# Substitutions in a minibinder against phosphoribosylanthranilate isomerase

Target, N-(5'-phosphoribosyl)anthranilate isomerase from Lactobacillaceae: MVKIKICGITDLKEAEIINQTKPDYFGLVFASGSHLVDIDTASKIRQAVDDDIPAVGVFVNAEFAFIKQLVDAKIIQVAQLHGSENAEDIKRIQKELNIPVIDVINEDKLYRNSEAEYLMVDARTSTVTKNQLNEVNSNLFVAGGINPKNAQKIIDETKPFAIDVSRGVEVDGKKNIELVKAIVAVVHNN

Starting binder: MRRLMSRRDYGRAHDAFQEGLRRARLRAERRGSPALFTRLSARLFAAFARVSARWRDSRRRAQ

This is the structural model for those sequences.
Amino acid sequence: MVKIKICGITDLKEAEIINQTKPDYFGLVFASGSHLVDIDTASKIRQAVDDDIPAVGVFVNAEFAFIKQLVDAKIIQVAQLHGSENAEDIKRIQKELNIPVIDVINEDKLYRNSEAEYLMVDARTSTVTKNQLNEVNSNLFVAGGINPKNAQKIIDETKPFAIDVSRGVEVDGKKNIELVKAIVAVVHNN
Amino acid sequence: MRRLMSRRDYGRAHDAFQEGLRRARLRAERRGSPALFTRLSARLFAAFARVSARWRDSRRRAQ
Repeated sequence: MVKIKICGITDLKEAEIINQTKPDYFGLVFASGSHLVDIDTASKIRQAVDDDIPAVGVFVNAEFAFIKQLVDAKIIQVAQLHGSENAEDIKRIQKELNIPVIDVINEDKLYRNSEAEYLMVDARTSTVTKNQLNEVNSNLFVAGGINPKNAQKIIDETKPFAIDVSRGVEVDGKKNIELVKAIVAVVHNN
Repeated sequence: MRRLMSRRDYGRAHDAFQEGLRRARLRAERRGSPALFTRLSARLFAAFARVSARWRDSRRRAQ
């Protein structure tokens, strides 16, 4: 069954949407942008969301000490690295903090020497070929402009481990429960 | 202070906090002093916690 991550949760109303719709992951963003949350709000969201649903912390070149604080506080269970983090950064997080890393790649780097448990590509801008995707799809997240209308096509083309969705299920910058229900239903039918 | 803190204001504070942690790490590395990093980072986390509290309060009052 294909997994789904709903990213960019910013308040308790959206936490309740996660509890009602039961995605496989939800995302908390700790990088500048429209979804950035503070640690205390992130902690309250973590506490409100069902413990069975892992929280993915999203970072862009964050310091290890900051990521460690969030892991130690049990706010996040997965780290997504969306910047220029290197193989040693990934190795340190996975081994010292004992959580999986999702390494976001923007180029043809499927063979880069890293120990990341998961990779993520942007379906809109990835240069990754279909053959290379088929070789890594068991640990592949696909992101980028995904919504309830296009999710099935992207799944069929990439056969991923998971898809990652954020703005494609929002209305006026907030998660919309009907859109989240719709995309979770599409993804979980695969 | 009566001015509400925006998400953009918080984003700038977050970036400054990360840069502060980076500089503290590099300084501690140059001196071979993990204890220096522990002290500097504790102060940075404490300061950032106050900023985060102000952002949270601004969001609450804006609702």

The site centres on two stretches of the target. One runs from Phe30 to Thr41 and offers loop backbone, the nonpolar Leu36 and the acidic Asp38 and Asp40. The other, from Ala62 to Gln69, includes the acidic Glu63 and the aromatic Phe66. The 63-residue binder meets them with two helices.

All structures and changes in binding here come from computation, not experiment. Each round modifies the current lead, the best design up to that point.

## Round 1

Problem: What do L21F in helix 1 and F45A in helix 2 do together?

Solution: Predicted binding is greatly reduced. In the starting binder, Leu21 rests against target Glu63, and Phe45 against target Phe66 and Gln69. The variant cannot be placed reliably on the target. Losing the Phe45 ring may leave a gap, but the two effects cannot be separated.

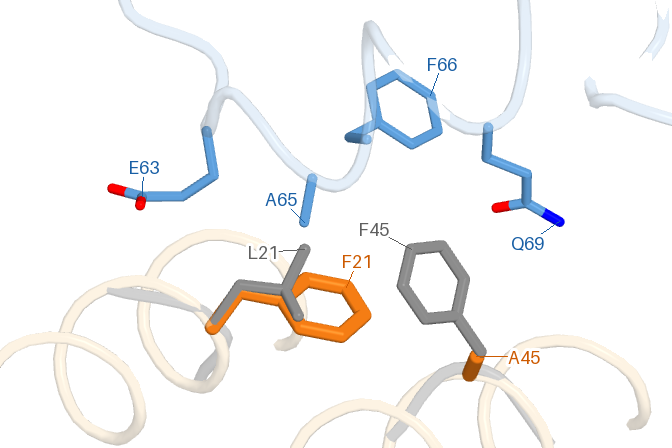
L21F and F45A overlaid on the earlier pose, with old side chains gray, new ones orange, and target Glu63, Ala65, Phe66 and Gln69 blue. These views use one predicted model apiece and draw its polar contacts as dashes; a bond that most other predictions lack is treated as absent in the text.

## Round 2

Problem: How does V51I, in helix 2, fare?

Solution: Predicted binding is improved, and this variant becomes the current lead. Neither residue touches the target consistently, so direct contacts do not explain the gain. Isoleucine suits a helix somewhat better than valine and may steady the binder.

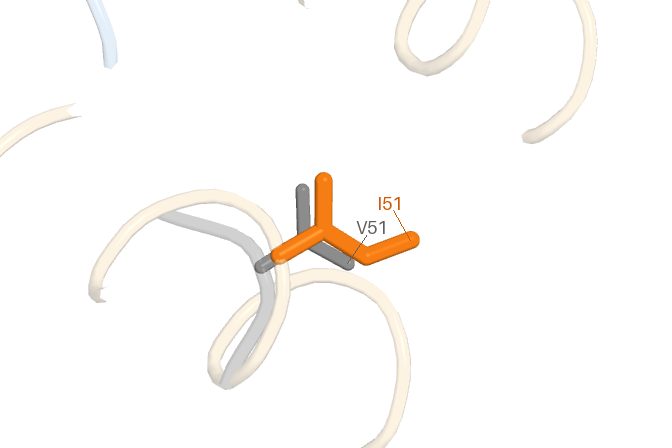
V51I, with no target residue near enough to show.

## Round 3

Problem: What follows from R7K in helix 1?

Solution: The predicted loss is large. Binder Arg7 hydrogen-bonds to the backbone of target Ser34 and Leu36, whereas lysine holds Ser34 but loses Leu36. Arginine's broad guanidinium group probably bridges the loop in a way that charge alone cannot. Elsewhere, binder Ser52 settles against target Asp38, while binder Arg56 loses its packing there and nears the like-charged target Lys44.

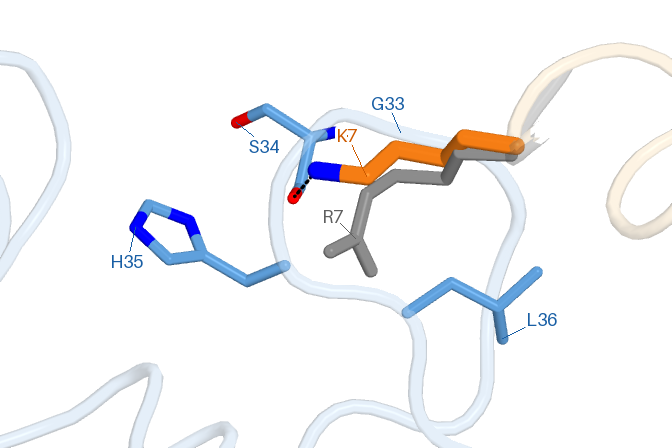
R7K beside target Gly33, Ser34, His35 and Leu36.

## Round 4

Problem: What does the charge reversal R22E do in helix 1?

Solution: It is predicted to weaken binding sharply. Binder Arg22 lies against target Glu63, where a glutamate would probably be repelled. No dependable binding arrangement emerges for the variant.

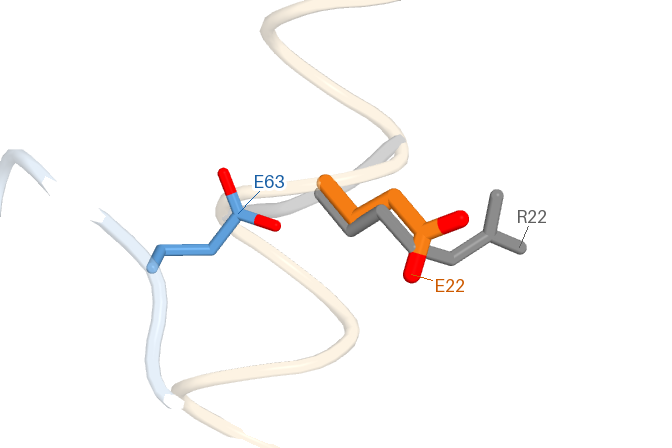
R22E superimposed on the earlier pose, with target Glu63.

## Round 5

Problem: How does helix 1 respond to D15Q with R25H?

Solution: The pair is far inferior by the score, and its placement is uncertain. In the current lead, Asp15 hydrogen-bonds to target Ser32, and Arg25 forms a salt bridge with target Glu63. Glutamine changes reach and removes a charge, while histidine is shorter than arginine and mostly neutral. Either could be responsible.

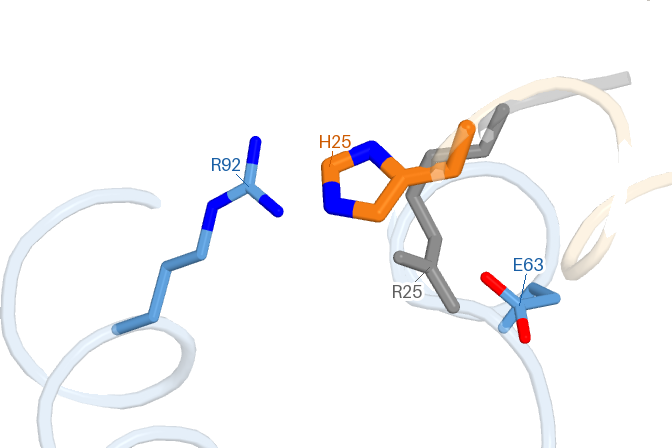
R25H, one of the pair, with target Glu63 and Arg92.

## Round 6

Problem: What is the effect of R56E in helix 2?

Solution: Predicted binding is much reduced, with no trustworthy model of the complex. The current lead's Arg56 forms salt bridges with target Asp38 and Asp40. Glutamate would likely turn that attraction into repulsion.

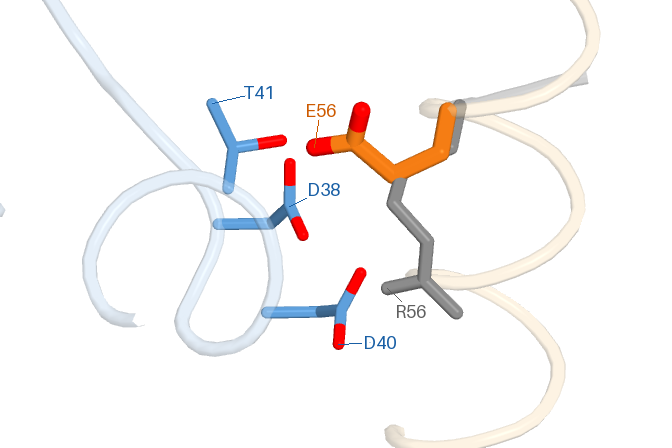
R56E overlaid on the earlier pose, near target Asp38, Asp40 and Thr41.

## Round 7

Problem: F17Y adds a hydroxyl to a helix 1 side chain. What happens?

Solution: A large predicted loss follows. Binder Phe17 sits against target Phe66, a nonpolar contact between rings. The hydroxyl may be costly to bury or may not fit, though the variant's position is too uncertain to tell.

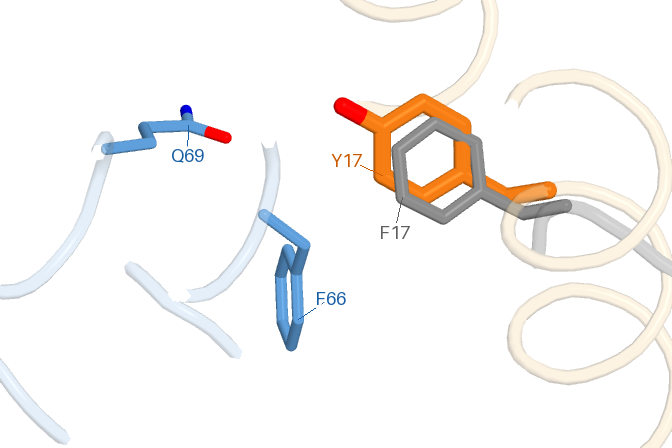
F17Y with target Phe66 and Gln69.

## Round 8

Problem: What comes of combining L21Y and R56L, one in each helix?

Solution: The combination is predicted to weaken binding greatly and yields no convincing complex. Tyrosine adds bulk where binder Leu21 meets target Glu63, and leucine cannot keep binder Arg56's salt bridges to target Asp38 and Asp40. Both may contribute.

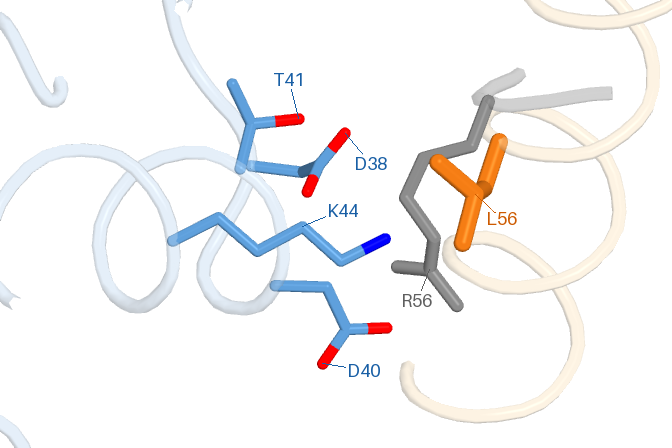
R56L, one of the pair, with target Asp38, Asp40, Thr41 and Lys44.

## Round 9

Problem: How do S52Y and W55L, both in helix 2, perform?

Solution: Predicted binding is strongly reduced. Binder Tyr52 leans on target Asp38, which serine only grazes, but Leu55 loses tryptophan's contact with target Val37 and Asp38. Binder Arg56 also loses packing against Asp38, and binder Arg59 loses its salt bridge there and its hydrogen bond to target Thr41. Relocating the aromatic bulk seems to unsettle the whole patch.

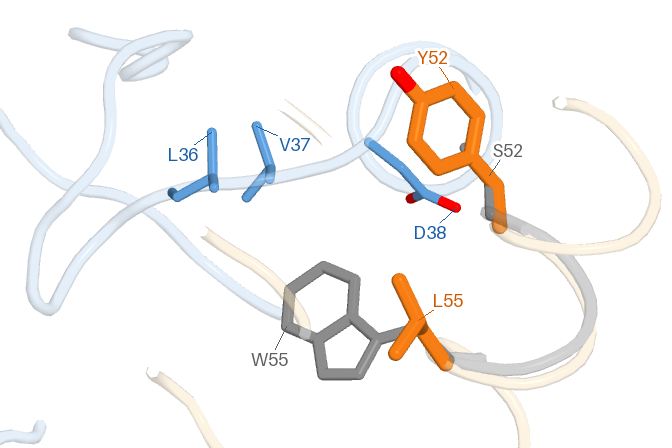
S52Y and W55L beside target Leu36, Val37 and Asp38.

## Round 10

Problem: What happens when F17V in helix 1 accompanies R56L in helix 2?

Solution: This variant is far inferior by the score and has no reliable placement. Valine may be too short to reach target Phe66 as binder Phe17 does, and leucine offers no charge to target Asp38 and Asp40. Neither substitution is tested alone.

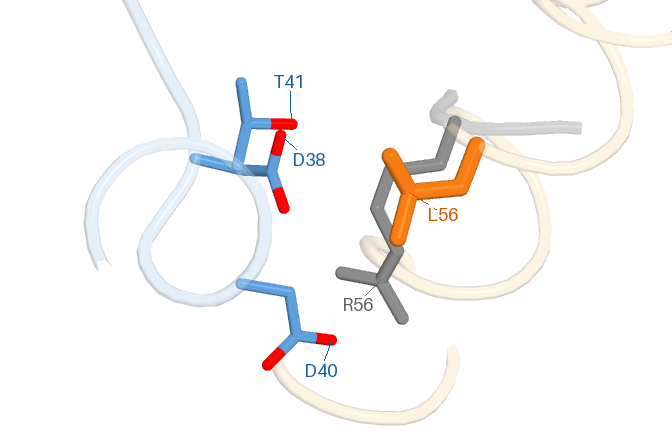
The R56L half of the pair, with target Asp38, Asp40 and Thr41.

## Round 11

Problem: What does G11S do in helix 1?

Solution: It brings a large predicted loss and leaves the binding arrangement unresolved. The backbone of binder Gly11 hydrogen-bonds to target Ser32. So close an approach may leave no room for even a small side chain.

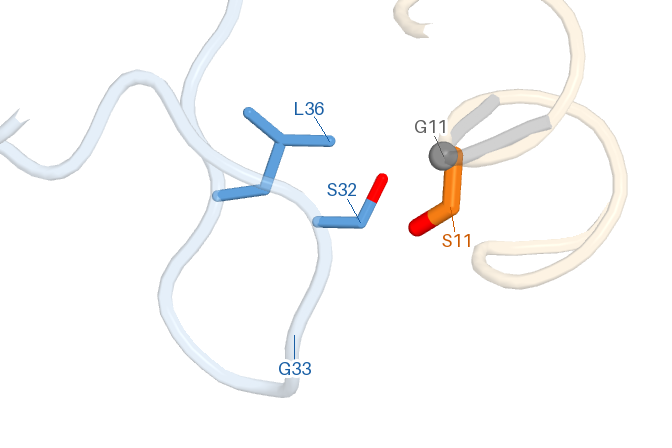
G11S with target Ser32, Gly33 and Leu36.

## Round 12

Problem: How do the neighbouring helix 1 substitutions L21Y and R22N fare?

Solution: Predicted binding is greatly reduced. Binder Leu21 and Arg22 both touch target Glu63. Added bulk or lost positive charge could be the cause, but the variant offers no credible complex to inspect.

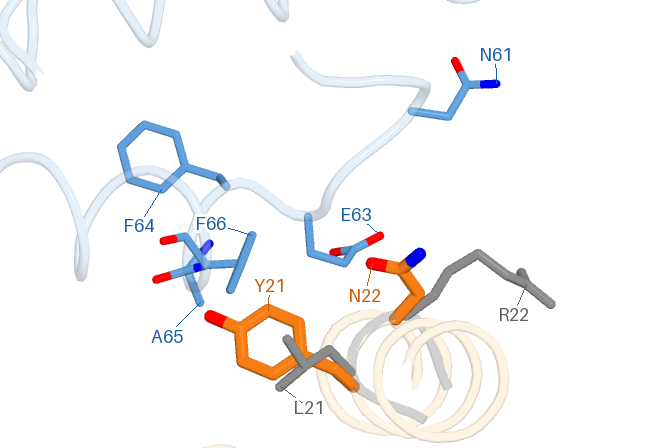
L21Y and R22N laid over the earlier pose, with target residues including Glu63 and Phe66.

## Round 13

Problem: What results from Q18I in helix 1?

Solution: It is predicted to weaken binding severely, and the variant's placement is doubtful. Binder Gln18 fits against target Ala62 and Phe66 and hydrogen-bonds to the backbone of target Glu63. Isoleucine's branched, nonpolar side chain cannot make that bond, which plausibly explains the loss.

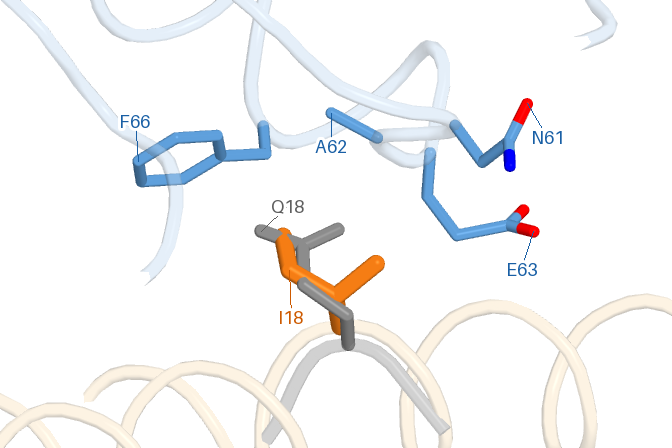
Q18I overlaid on the earlier pose, with target Asn61, Ala62, Glu63 and Phe66.

## Round 14

Problem: How does G11T, in helix 1, compare with the current lead?

Solution: It is far inferior by the score, with no well-defined complex. Threonine, like serine, adds a side chain where the binder's backbone meets target Ser32. Both results suggest a lack of space.

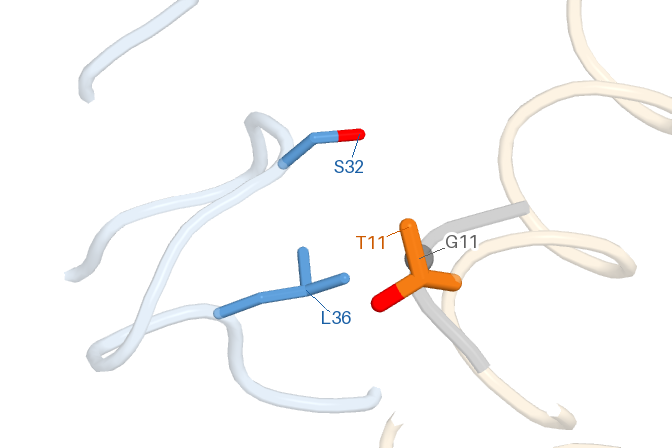
G11T beside target Ser32 and Leu36.

## Round 15

Problem: What does G20A do in helix 1?

Solution: It brings a large predicted gain and joins V51I in the current lead. Neither binder Gly20 nor Ala20 has a lasting contact with the target, so the benefit is presumably indirect. Alanine favors helices much more than glycine does, and may stiffen the segment carrying binder Phe17, Gln18 and Leu21.

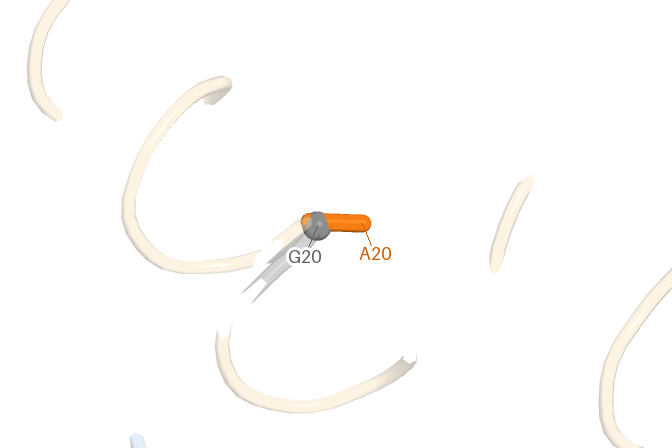
G20A, with no target residue close enough to draw.

## Round 16

Problem: What is the effect of W55Y in helix 2?

Solution: Predicted binding is sharply reduced. Tyrosine keeps tryptophan's contact with target Asp38 but misses Val37, and binder Arg56 loses its packing and salt bridge with Asp38. New contacts, from binder Phe48 to target Ile39 and from binder Arg59 to the backbone of target Thr10, do not compensate. The larger indole ring seems to fit this patch better.

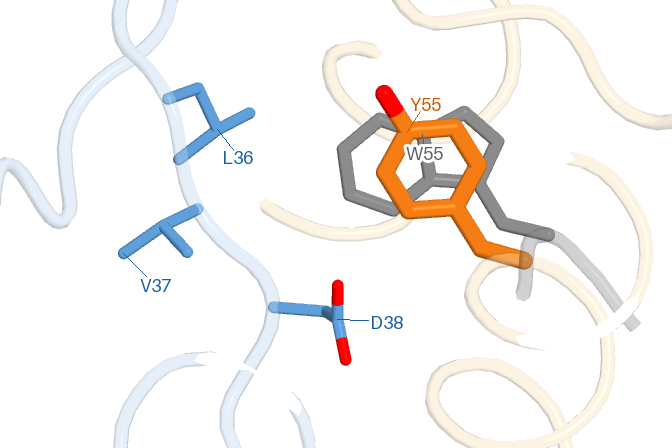
W55Y with target Leu36, Val37 and Asp38.

## Round 17

Problem: What follows from the binder substitutions L26E in helix 1 and T38E in helix 2?

Solution: Together they are predicted to strengthen binding, and both are carried forward. Neither position engages the target steadily, before or after, so contacts give no explanation. The glutamates might offset the arginine-rich binder's own charge, but neither can be credited alone.

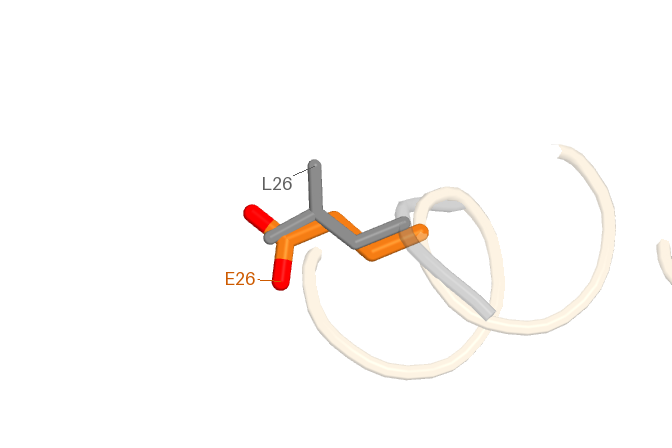
L26E, one of the pair, with no target residue within drawing range.

## Round 18

Problem: How does R22D, in helix 1, fare?

Solution: The predicted loss is large, and the variant cannot be positioned reliably. Aspartate replaces the arginine beside target Glu63 with an acid, as glutamate does in round 4. Charge repulsion would fit both results.

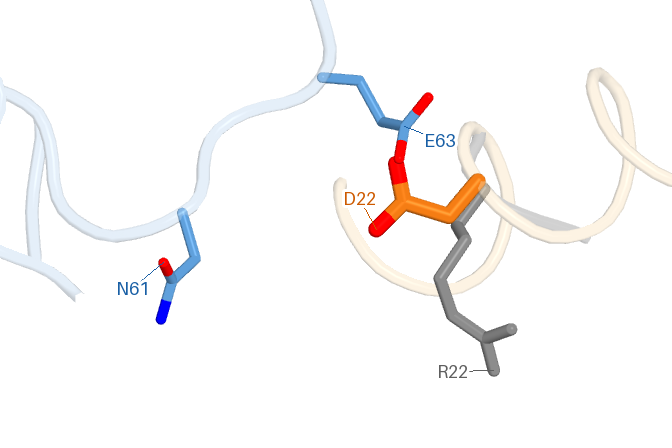
R22D superimposed on the earlier pose, with target Asn61 and Glu63.

## The resulting design

The best design overall carries G20A, L26E, T38E and V51I. Its predicted binding is greatly improved over the start, and its interface is modelled with confidence.

Final binder: MRRLMSRRDYGRAHDAFQEALRRARERAERRGSPALFERLSARLFAAFARISARWRDSRRRAQ

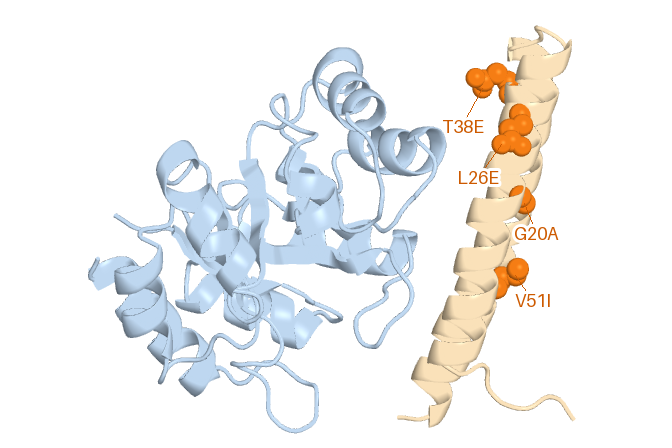
The final complex, with the target pale blue, the binder pale orange and the side chains changed from the start as orange spheres.

## What this target wants from a binder

Along the target's Phe30 to Leu36 stretch, the predictions favor hydrogen bonding and a close fit, supplied by binder Arg7, Gly11, His14 and Asp15, with Tyr10 covering target Leu36. Around target Phe66, they favor the binder's aromatic Phe17 and polar Gln18, alongside Phe45, which is changed only as part of a pair.

The acidic patches favor positive partners: binder Arg22 and Arg25, with Leu21 beside them, at target Glu63, and binder Arg56 and Arg59 at the patch formed by target Asp38 and Asp40. Nearby, binder Trp55 provides a broad ring for target Val37 and Asp38.

The predictions argue against acids facing these patches, side chains at binder position 11, and even conservative interface swaps such as R7K, F17Y and W55Y. They favor keeping the contact residues and adjusting positions away from the target, where substitutions may support the binder's helices.